Researcher: The target is a bacterial acylphosphatase, with this sequence: MKVHWKITLLGKVQGVWFRKSTQHEARKLGLTGFVKNEKDGSVYIEVEGEEAAVSEFVAWCSHGPDLASVKNVSMTKSDLEGFNSFVIA

The starting binder is a nanobody: EVQLVESGGGLVQAGGSLRLSCAASGFTFSSSSLGWYRQAPGKQRVVVASIYASGRTYYSNSVKGRFTISRDNAKNTVYLQMNSLKPEDTAVYYCAKINVNLRSEETPVPHYWGQGTQVTVSS

Structure prediction before any mutation:
């Protein structure tokens, strides 16, 4: 069953290779969507794919790469968009 | 009630090894993601390794090739085998149950943490 989640990450999440690491993890899990830095210092992700794979992906997002310090993960479920790949936006 | 109890820390010389254990209770262990984090004096708690319900693992770059996370679902226990220890690995090591809270208007529920076990690596 495919799901779509919008995710906002707060903390020390920019300048720590978060976006590249996110793309790598999403592709390993067969997920599609995108990741981008926001002007307020947050990282924004939209992710789409099988529910179990998305759940594992979010567990990874809660810690991120080793230089990151994720303090908050906010999530909203949304309708499928039909992304074809996972890109850095 | 979620409980996580770390053990196996101690003092070891550089180049040595330690094996940390985390006994878990109060949740369905086999379907949960677990992690090891560490906090050096004056620093933030940071991820060391994670093991997901699928069995897939993650390692921070500072420990790749030296540390191994594993789980024993029959014993509700997660382990961290630490080899080739360096003074920089000195920290309190915490076991964590990684939570994902899917409520759109709330701050995510914090991870559950153990009390930690001290690892000190002398040169």
């Amino acid at each position: 069953m495919k799901v779509h989640w919008k995710i906002t990450l707060l903390g020390k999440v920019q300048g720590v290779w978060f976006r590249k690491s996110t793309q790598h993890e999403a592709r390993k899990l067969g997920l599609t969507g995108f990741v981008k830095n926001e002007k307020d210092g947050s990282v924004y992700i939209e992710v789409e794919g099988e529910e179990a794979a998305v759940s594992e992906f979010v567990a990874w997002c809660s810690h991120g790469p080793d230089l990151a310090s994720v303090k908050n993960v906010s999530m909203t479920k949304s309708d499928l968009e039909g992304f074809n790949s996972f890109v850095i936006a | 009630e979620v409980q996580l109890v770390e053990s196996g820390g101690g003092l070891v010389q550089a180049g040595g090894s330690l094996r940390l254990s985390c006994a878990a209770s109060g949740f369905t262990f086999s379907s949960s993601s677990l992690g090891w984090y560490r906090q050096a004096p004056g620093k933030q708690r940071v991820v060391v390794a994670s093991i997901y319900a699928s069995g897939r693992t993650y390692y921070s770059n500072s420990v790749k090739g030296r540390f191994t996370i594993s789980r024993d679902n029959a014993k509700n226990t997660v382990y961290l085998q630490m080899n080739s220890l360096k003074p920089e690995d000195t920290a309190v090591y915490y076991c964590a149950k990684i939570n994902v809270n899917l409520r759109s208007e709330e701050t995510p529920v914090p991870h559950y943490w153990g009390q930690g076990t001290q690892v000190t690596v002398s040169s």

Where do they meet?

Modeller: The nanobody's CDR2 loop covers a helical face bearing target Glu56, Ala59, Trp60 and His63, while CDR3 reaches toward strands bearing target Trp5, Asn72 and Met75. Numbering is sequential along each chain, not by an antibody scheme. Every structure here is predicted, and every binding outcome is computed from those structures rather than measured.

Researcher: What does Y58M do?

Modeller: Binder Tyr58, in CDR2, lies against target Trp60 and His63 and hydrogen-bonds to the backbone of target Asp66. With methionine, predicted affinity falls sharply. No reliable pose emerges, suggesting that a flexible chain cannot replace the ring.

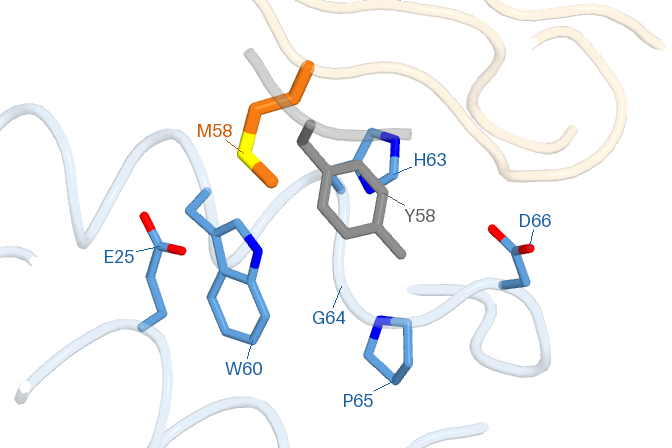
Y58M, with the old side chain gray, the new one orange, and target residues, including Trp60, His63 and Asp66, blue. Here and below, any dashes link polar atoms that lie close in one sampled model; the text goes by what most predictions agree on, which may be fewer bonds.

Researcher: And S54Y, in the same loop?

Modeller: Binder Ser54 hydrogen-bonds to target Glu56. The substitution is predicted to impair binding. Tyrosine rests on target Ala52 instead, which probably does not repay the lost bond.

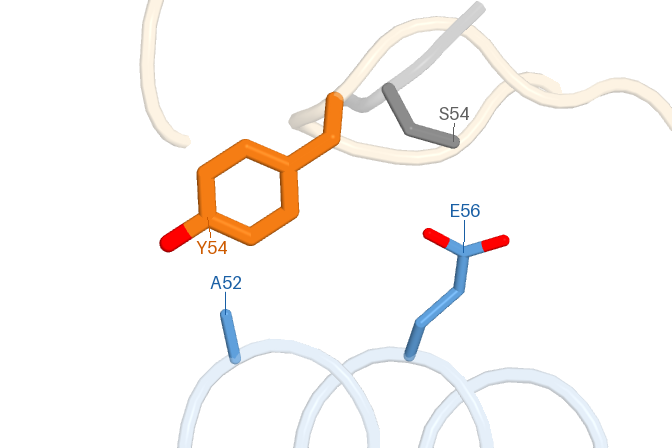
S54Y beside target Ala52 and Glu56.

Researcher: What about I98N in CDR3?

Modeller: Binder Ile98 packs against target Ala59. Predicted affinity is about the same, so isoleucine stays. Asparagine, of similar size, contacts target Ser62, apparently an even trade.

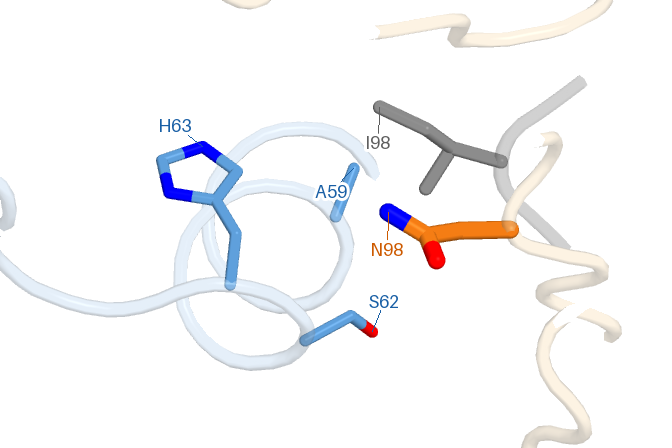
I98N with target Ala59, Ser62 and His63.

Researcher: How does Y52L fare?

Modeller: In CDR2, binder Tyr52 spans target Glu56, Ala59 and Trp60 and hydrogen-bonds to target His63. Leucine is strongly disfavored by the calculation. The variant cannot be placed with confidence, plausibly because it lacks both the broad ring and the hydroxyl.

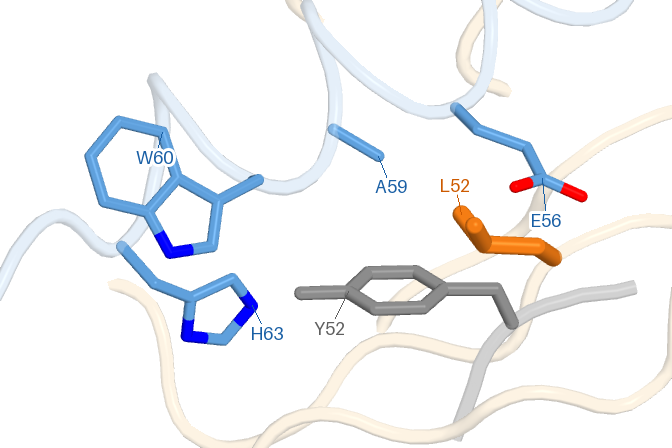
Y52L among target Glu56, Ala59, Trp60 and His63.

Researcher: What happens with S104M?

Modeller: Binder Ser104, in CDR3, only grazes target Met75. Predicted affinity hardly moves, and serine is retained. Methionine merely brushes target Trp5, so neither residue seems to contribute much.

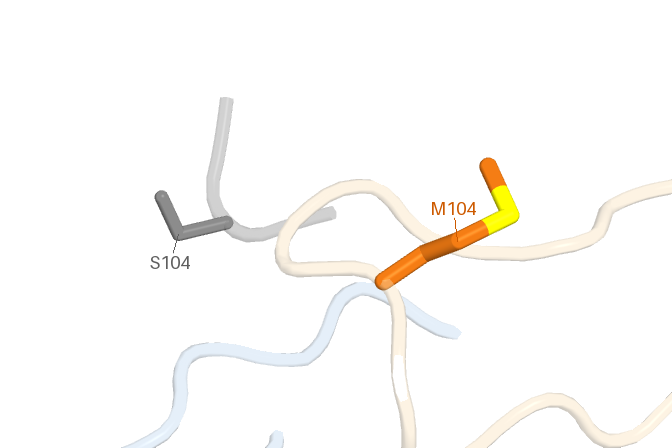
S104M, with the old binder laid onto the new pose and no target residue near enough to draw.

Researcher: And S50K?

Modeller: Binder Ser50, in CDR2, hydrogen-bonds to target His63. Predicted affinity is far lower with lysine. There is no dependable pose to inspect, but a long, charged chain may not fit where the small hydroxyl sits.

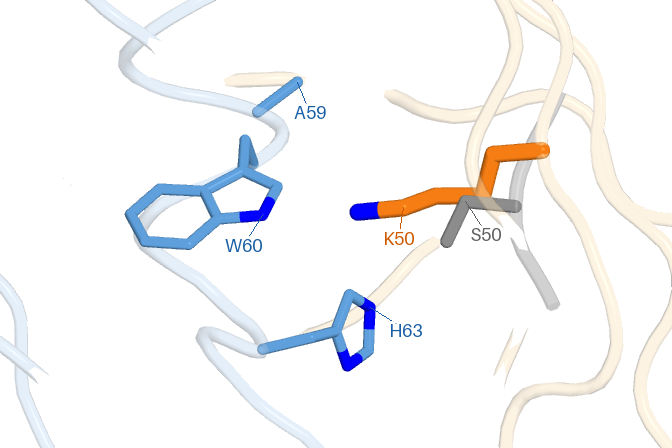
S50K near target Ala59, Trp60 and His63.

Researcher: What does T107L do in CDR3?

Modeller: Binder Thr107 has no consistent partner on the target. The calculation is essentially indifferent, and the substitution is not kept. Leucine skims target Val73 and Met75, probably burying too little surface to matter.

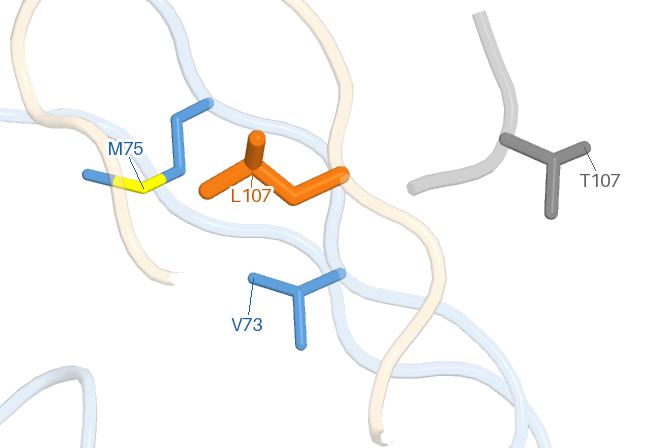
T107L by target Val73 and Met75, with the old binder laid onto the new pose.

Researcher: What about Y58W?

Modeller: This replaces the binder tyrosine that contacts target Trp60, His63 and the Asp66 backbone. Predicted affinity rises greatly, and the variant becomes the parent sequence. Tryptophan gives up the hydrogen bond but covers target Pro65 as well as Trp60 and His63. Taken with the methionine result, this suggests that broad aromatic packing matters most here.

Elsewhere, binder Glu106 meets target Ser74 and binder Thr107 pairs backbones with target Val73, while binder Gln44 loses its bond to target Ser69.

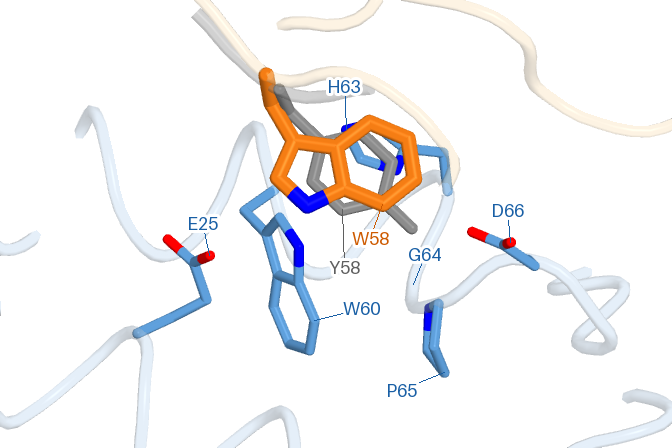
Y58W with target Trp60, His63, Pro65 and Asp66.

Researcher: On that parent sequence, what does Y52V do?

Modeller: Binder Tyr52 still lies across target Glu56, Ala59 and Trp60, bonded to target His63. Valine is predicted to impair binding severely. It keeps only target Glu56, presumably being too short to reach the rest. The new contacts of binder Glu106 and Thr107 also disappear, although binder Pro108 meets target Val73.

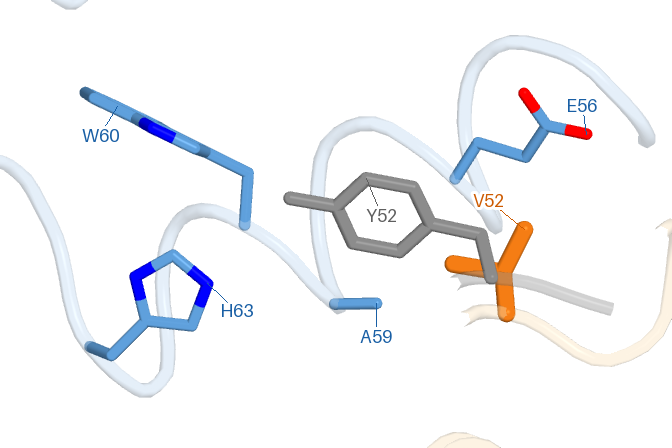
Y52V facing target Glu56, Ala59, Trp60 and His63.

Researcher: And Y52H?

Modeller: The same tyrosine contacts are at stake, and predicted affinity falls steeply. No trustworthy pose results. Histidine is aromatic and can hydrogen-bond, but likely lacks the reach of tyrosine.

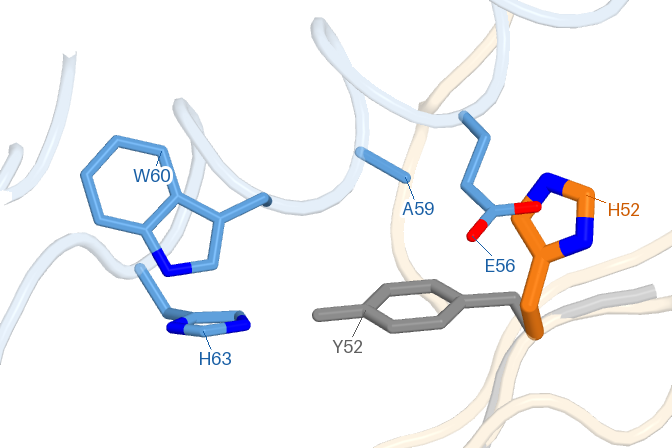
Y52H laid onto the earlier design's pose, with target Glu56, Ala59, Trp60 and His63.

Researcher: How about P108E?

Modeller: Binder Pro108, in CDR3, makes only glancing contact with target Lys71 and Asn72. Glutamate is predicted to improve binding, and joins Y58W in the parent sequence. It hydrogen-bonds to target Asn72 and packs against target Val73.

The loop's other contacts shift too. Binder Val100 gains target Ser55, binder Glu105 pairs backbones with target Lys77, and binder Thr107 trades its bond to target Val73 for packing on target Trp5. Binder Leu102 and Glu106 leave target Met75 and Ser74, respectively. Both the new polar contact and release from proline's rigidity may help.

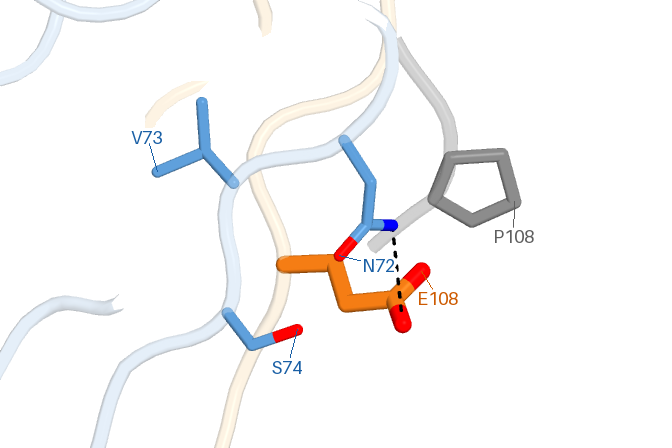
P108E by target Asn72, Val73 and Ser74, with the old binder laid onto the new pose.

Researcher: What follows from E105P?

Modeller: Binder Glu105 makes that backbone bond with target Lys77. Predicted affinity is lower with proline. The bond survives, but binder Thr107 loses target Trp5 and binder Glu108 loses target Val73, perhaps because proline constrains the neighboring backbone.

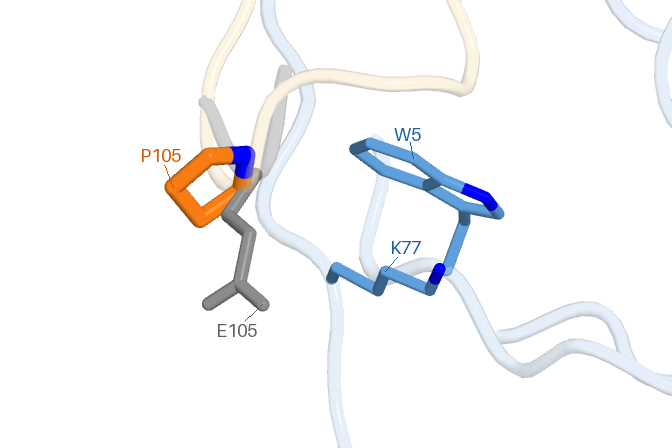
E105P with target Trp5 and Lys77.

Researcher: And Y52R?

Modeller: This removes the binder ring that rests on the target helix and bonds to its His63. The calculation heavily disfavors arginine. Its placement is uncertain, but length and hydrogen-bond donors alone seem unable to stand in for tyrosine.

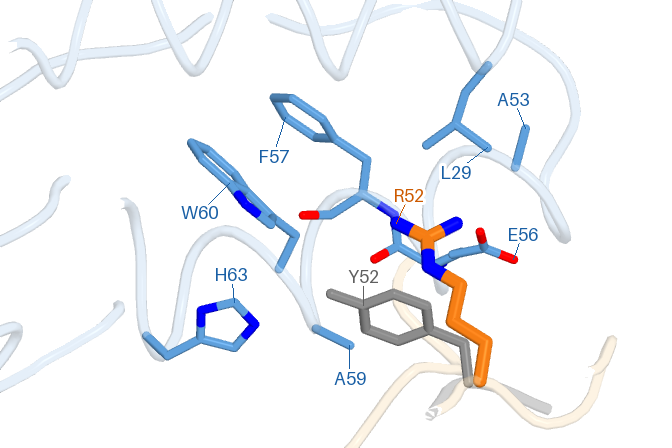
Y52R laid onto the earlier design's pose, with target residues including Glu56, Trp60 and His63.

Researcher: What does S33L do in CDR1?

Modeller: Binder Ser33 scarcely reaches target Ala59. Predicted affinity falls a long way. Leucine does pack on that alanine, and binder Gln44 regains target Ser69, but binder Tyr52 loses target Trp60 and binder Glu108 loses target Val73. The added bulk may push the tyrosine out of place.

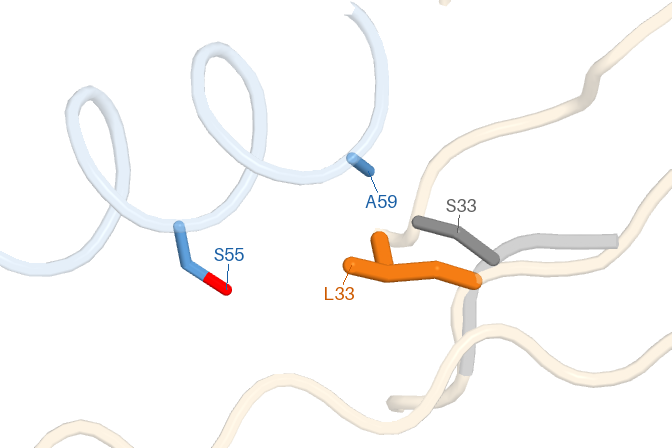
S33L beside target Ser55 and Ala59.

Researcher: How does R56K compare with the parent sequence?

Modeller: Binder Arg56, in CDR2, forms salt bridges with target Glu25 and Glu56, close to the like charge of target Lys28. Predicted affinity is much lower with lysine. It still touches target Glu56, but the bridges vanish, as does binder Glu108's packing on target Val73. Arginine's forked tip probably spans the carboxylates in a way a single amine cannot.

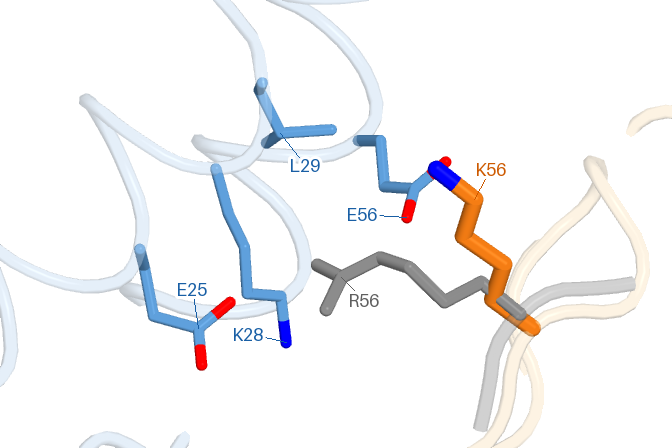
R56K among target Glu25, Lys28, Leu29 and Glu56.

Researcher: What about I98S?

Modeller: Binder Ile98 sits on target Ala59, and serine is predicted to impair binding greatly. It hydrogen-bonds to target Ser62 instead. Some contacts appear elsewhere, but binder Asn61, Glu108 and Val109 lose packing on target Asp66, Val73 and Val58, respectively. Since asparagine is tolerated in the starting design, small size is a likelier cause than polarity.

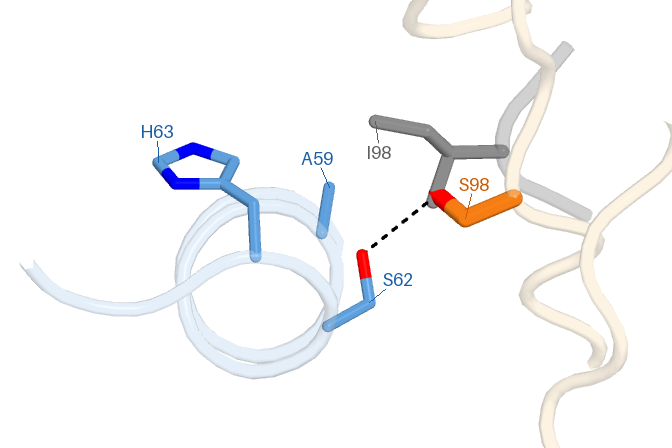
I98S near target Ala59, Ser62 and His63.

Researcher: And I98W?

Modeller: Again the isoleucine on target Ala59 is replaced. Predicted affinity falls, though less than with serine. Tryptophan lies against target Ser62 and His63, while binder Asn61 loses a hydrogen bond and packing with target Asp66. The position appears to suit a medium-sized residue.

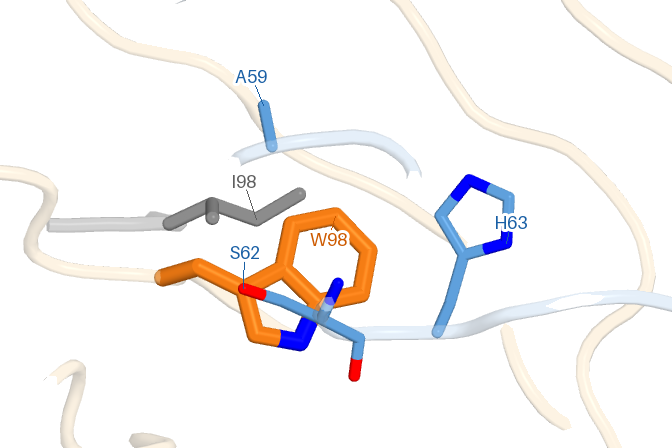
I98W alongside target Ala59, Ser62 and His63.

Researcher: What does Y52V do now that the parent sequence includes P108E?

Modeller: Binder Tyr52 has the same partners, target Glu56, Ala59, Trp60 and His63. Valine is again strongly disfavored by the calculation. This time no convincing pose forms, so the altered CDR3 apparently cannot compensate.

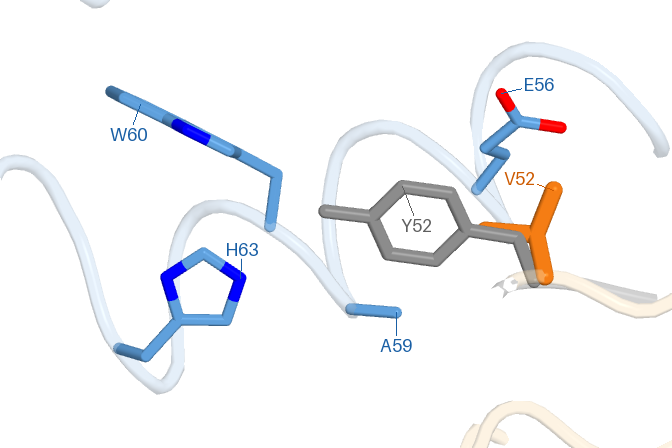
Y52V laid onto the earlier design's pose, with target Glu56, Ala59, Trp60 and His63.

Researcher: And Y59K?

Modeller: Binder Tyr59, in CDR2, lightly touches target Asp66. Predicted affinity is essentially unchanged, so tyrosine remains. Lysine finds no lasting partner, though binder Ser60 gains a hydrogen bond to target Asp66. This side chain seems peripheral.

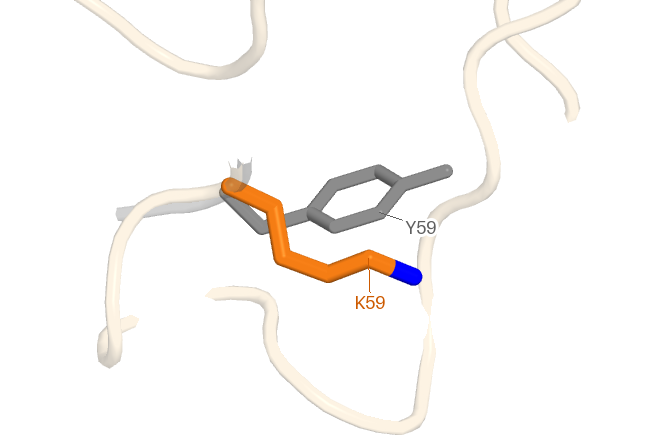
Y59K, with no target residue close enough to draw.

Researcher: Which design comes out best overall?

Modeller: The one carrying Y58W and P108E, with a confidently modelled interface and far higher predicted affinity than the start: EVQLVESGGGLVQAGGSLRLSCAASGFTFSSSSLGWYRQAPGKQRVVVASIYASGRTWYSNSVKGRFTISRDNAKNTVYLQMNSLKPEDTAVYYCAKINVNLRSEETEVPHYWGQGTQVTVSS

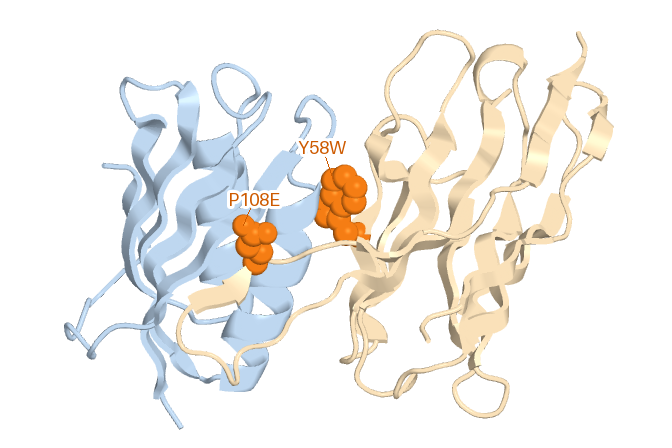
The final complex, with the target pale blue, the binder pale orange, and the Y58W and P108E side chains as orange spheres.

Researcher: So what does this target want from a binder?

Modeller: The predictions favor an aromatic core in CDR2: binder Tyr52 across the helix and bonded to target His63, and binder Trp58 over target Trp60, His63 and Pro65. Around it, they favor small hydroxyls at binder positions 50 and 54, bonding to target His63 and Glu56, and arginine at binder position 56 to bridge target Glu25 and Glu56.

In CDR3, they favor a medium-sized side chain at binder position 98, and glutamate at 108 to reach target Asn72, in a loop whose backbone pairs with target Val73, Met75 and Lys77. The substitutions tried at binder positions 59, 104 and 107 make little computed difference.

The predictions argue against replacing binder Tyr52, losing the ring at 58, adding bulk at 33, 50 or 54, going very small or very large at 98, or putting proline at 105. Even keeping the charge with lysine at binder position 56 is strongly disfavored.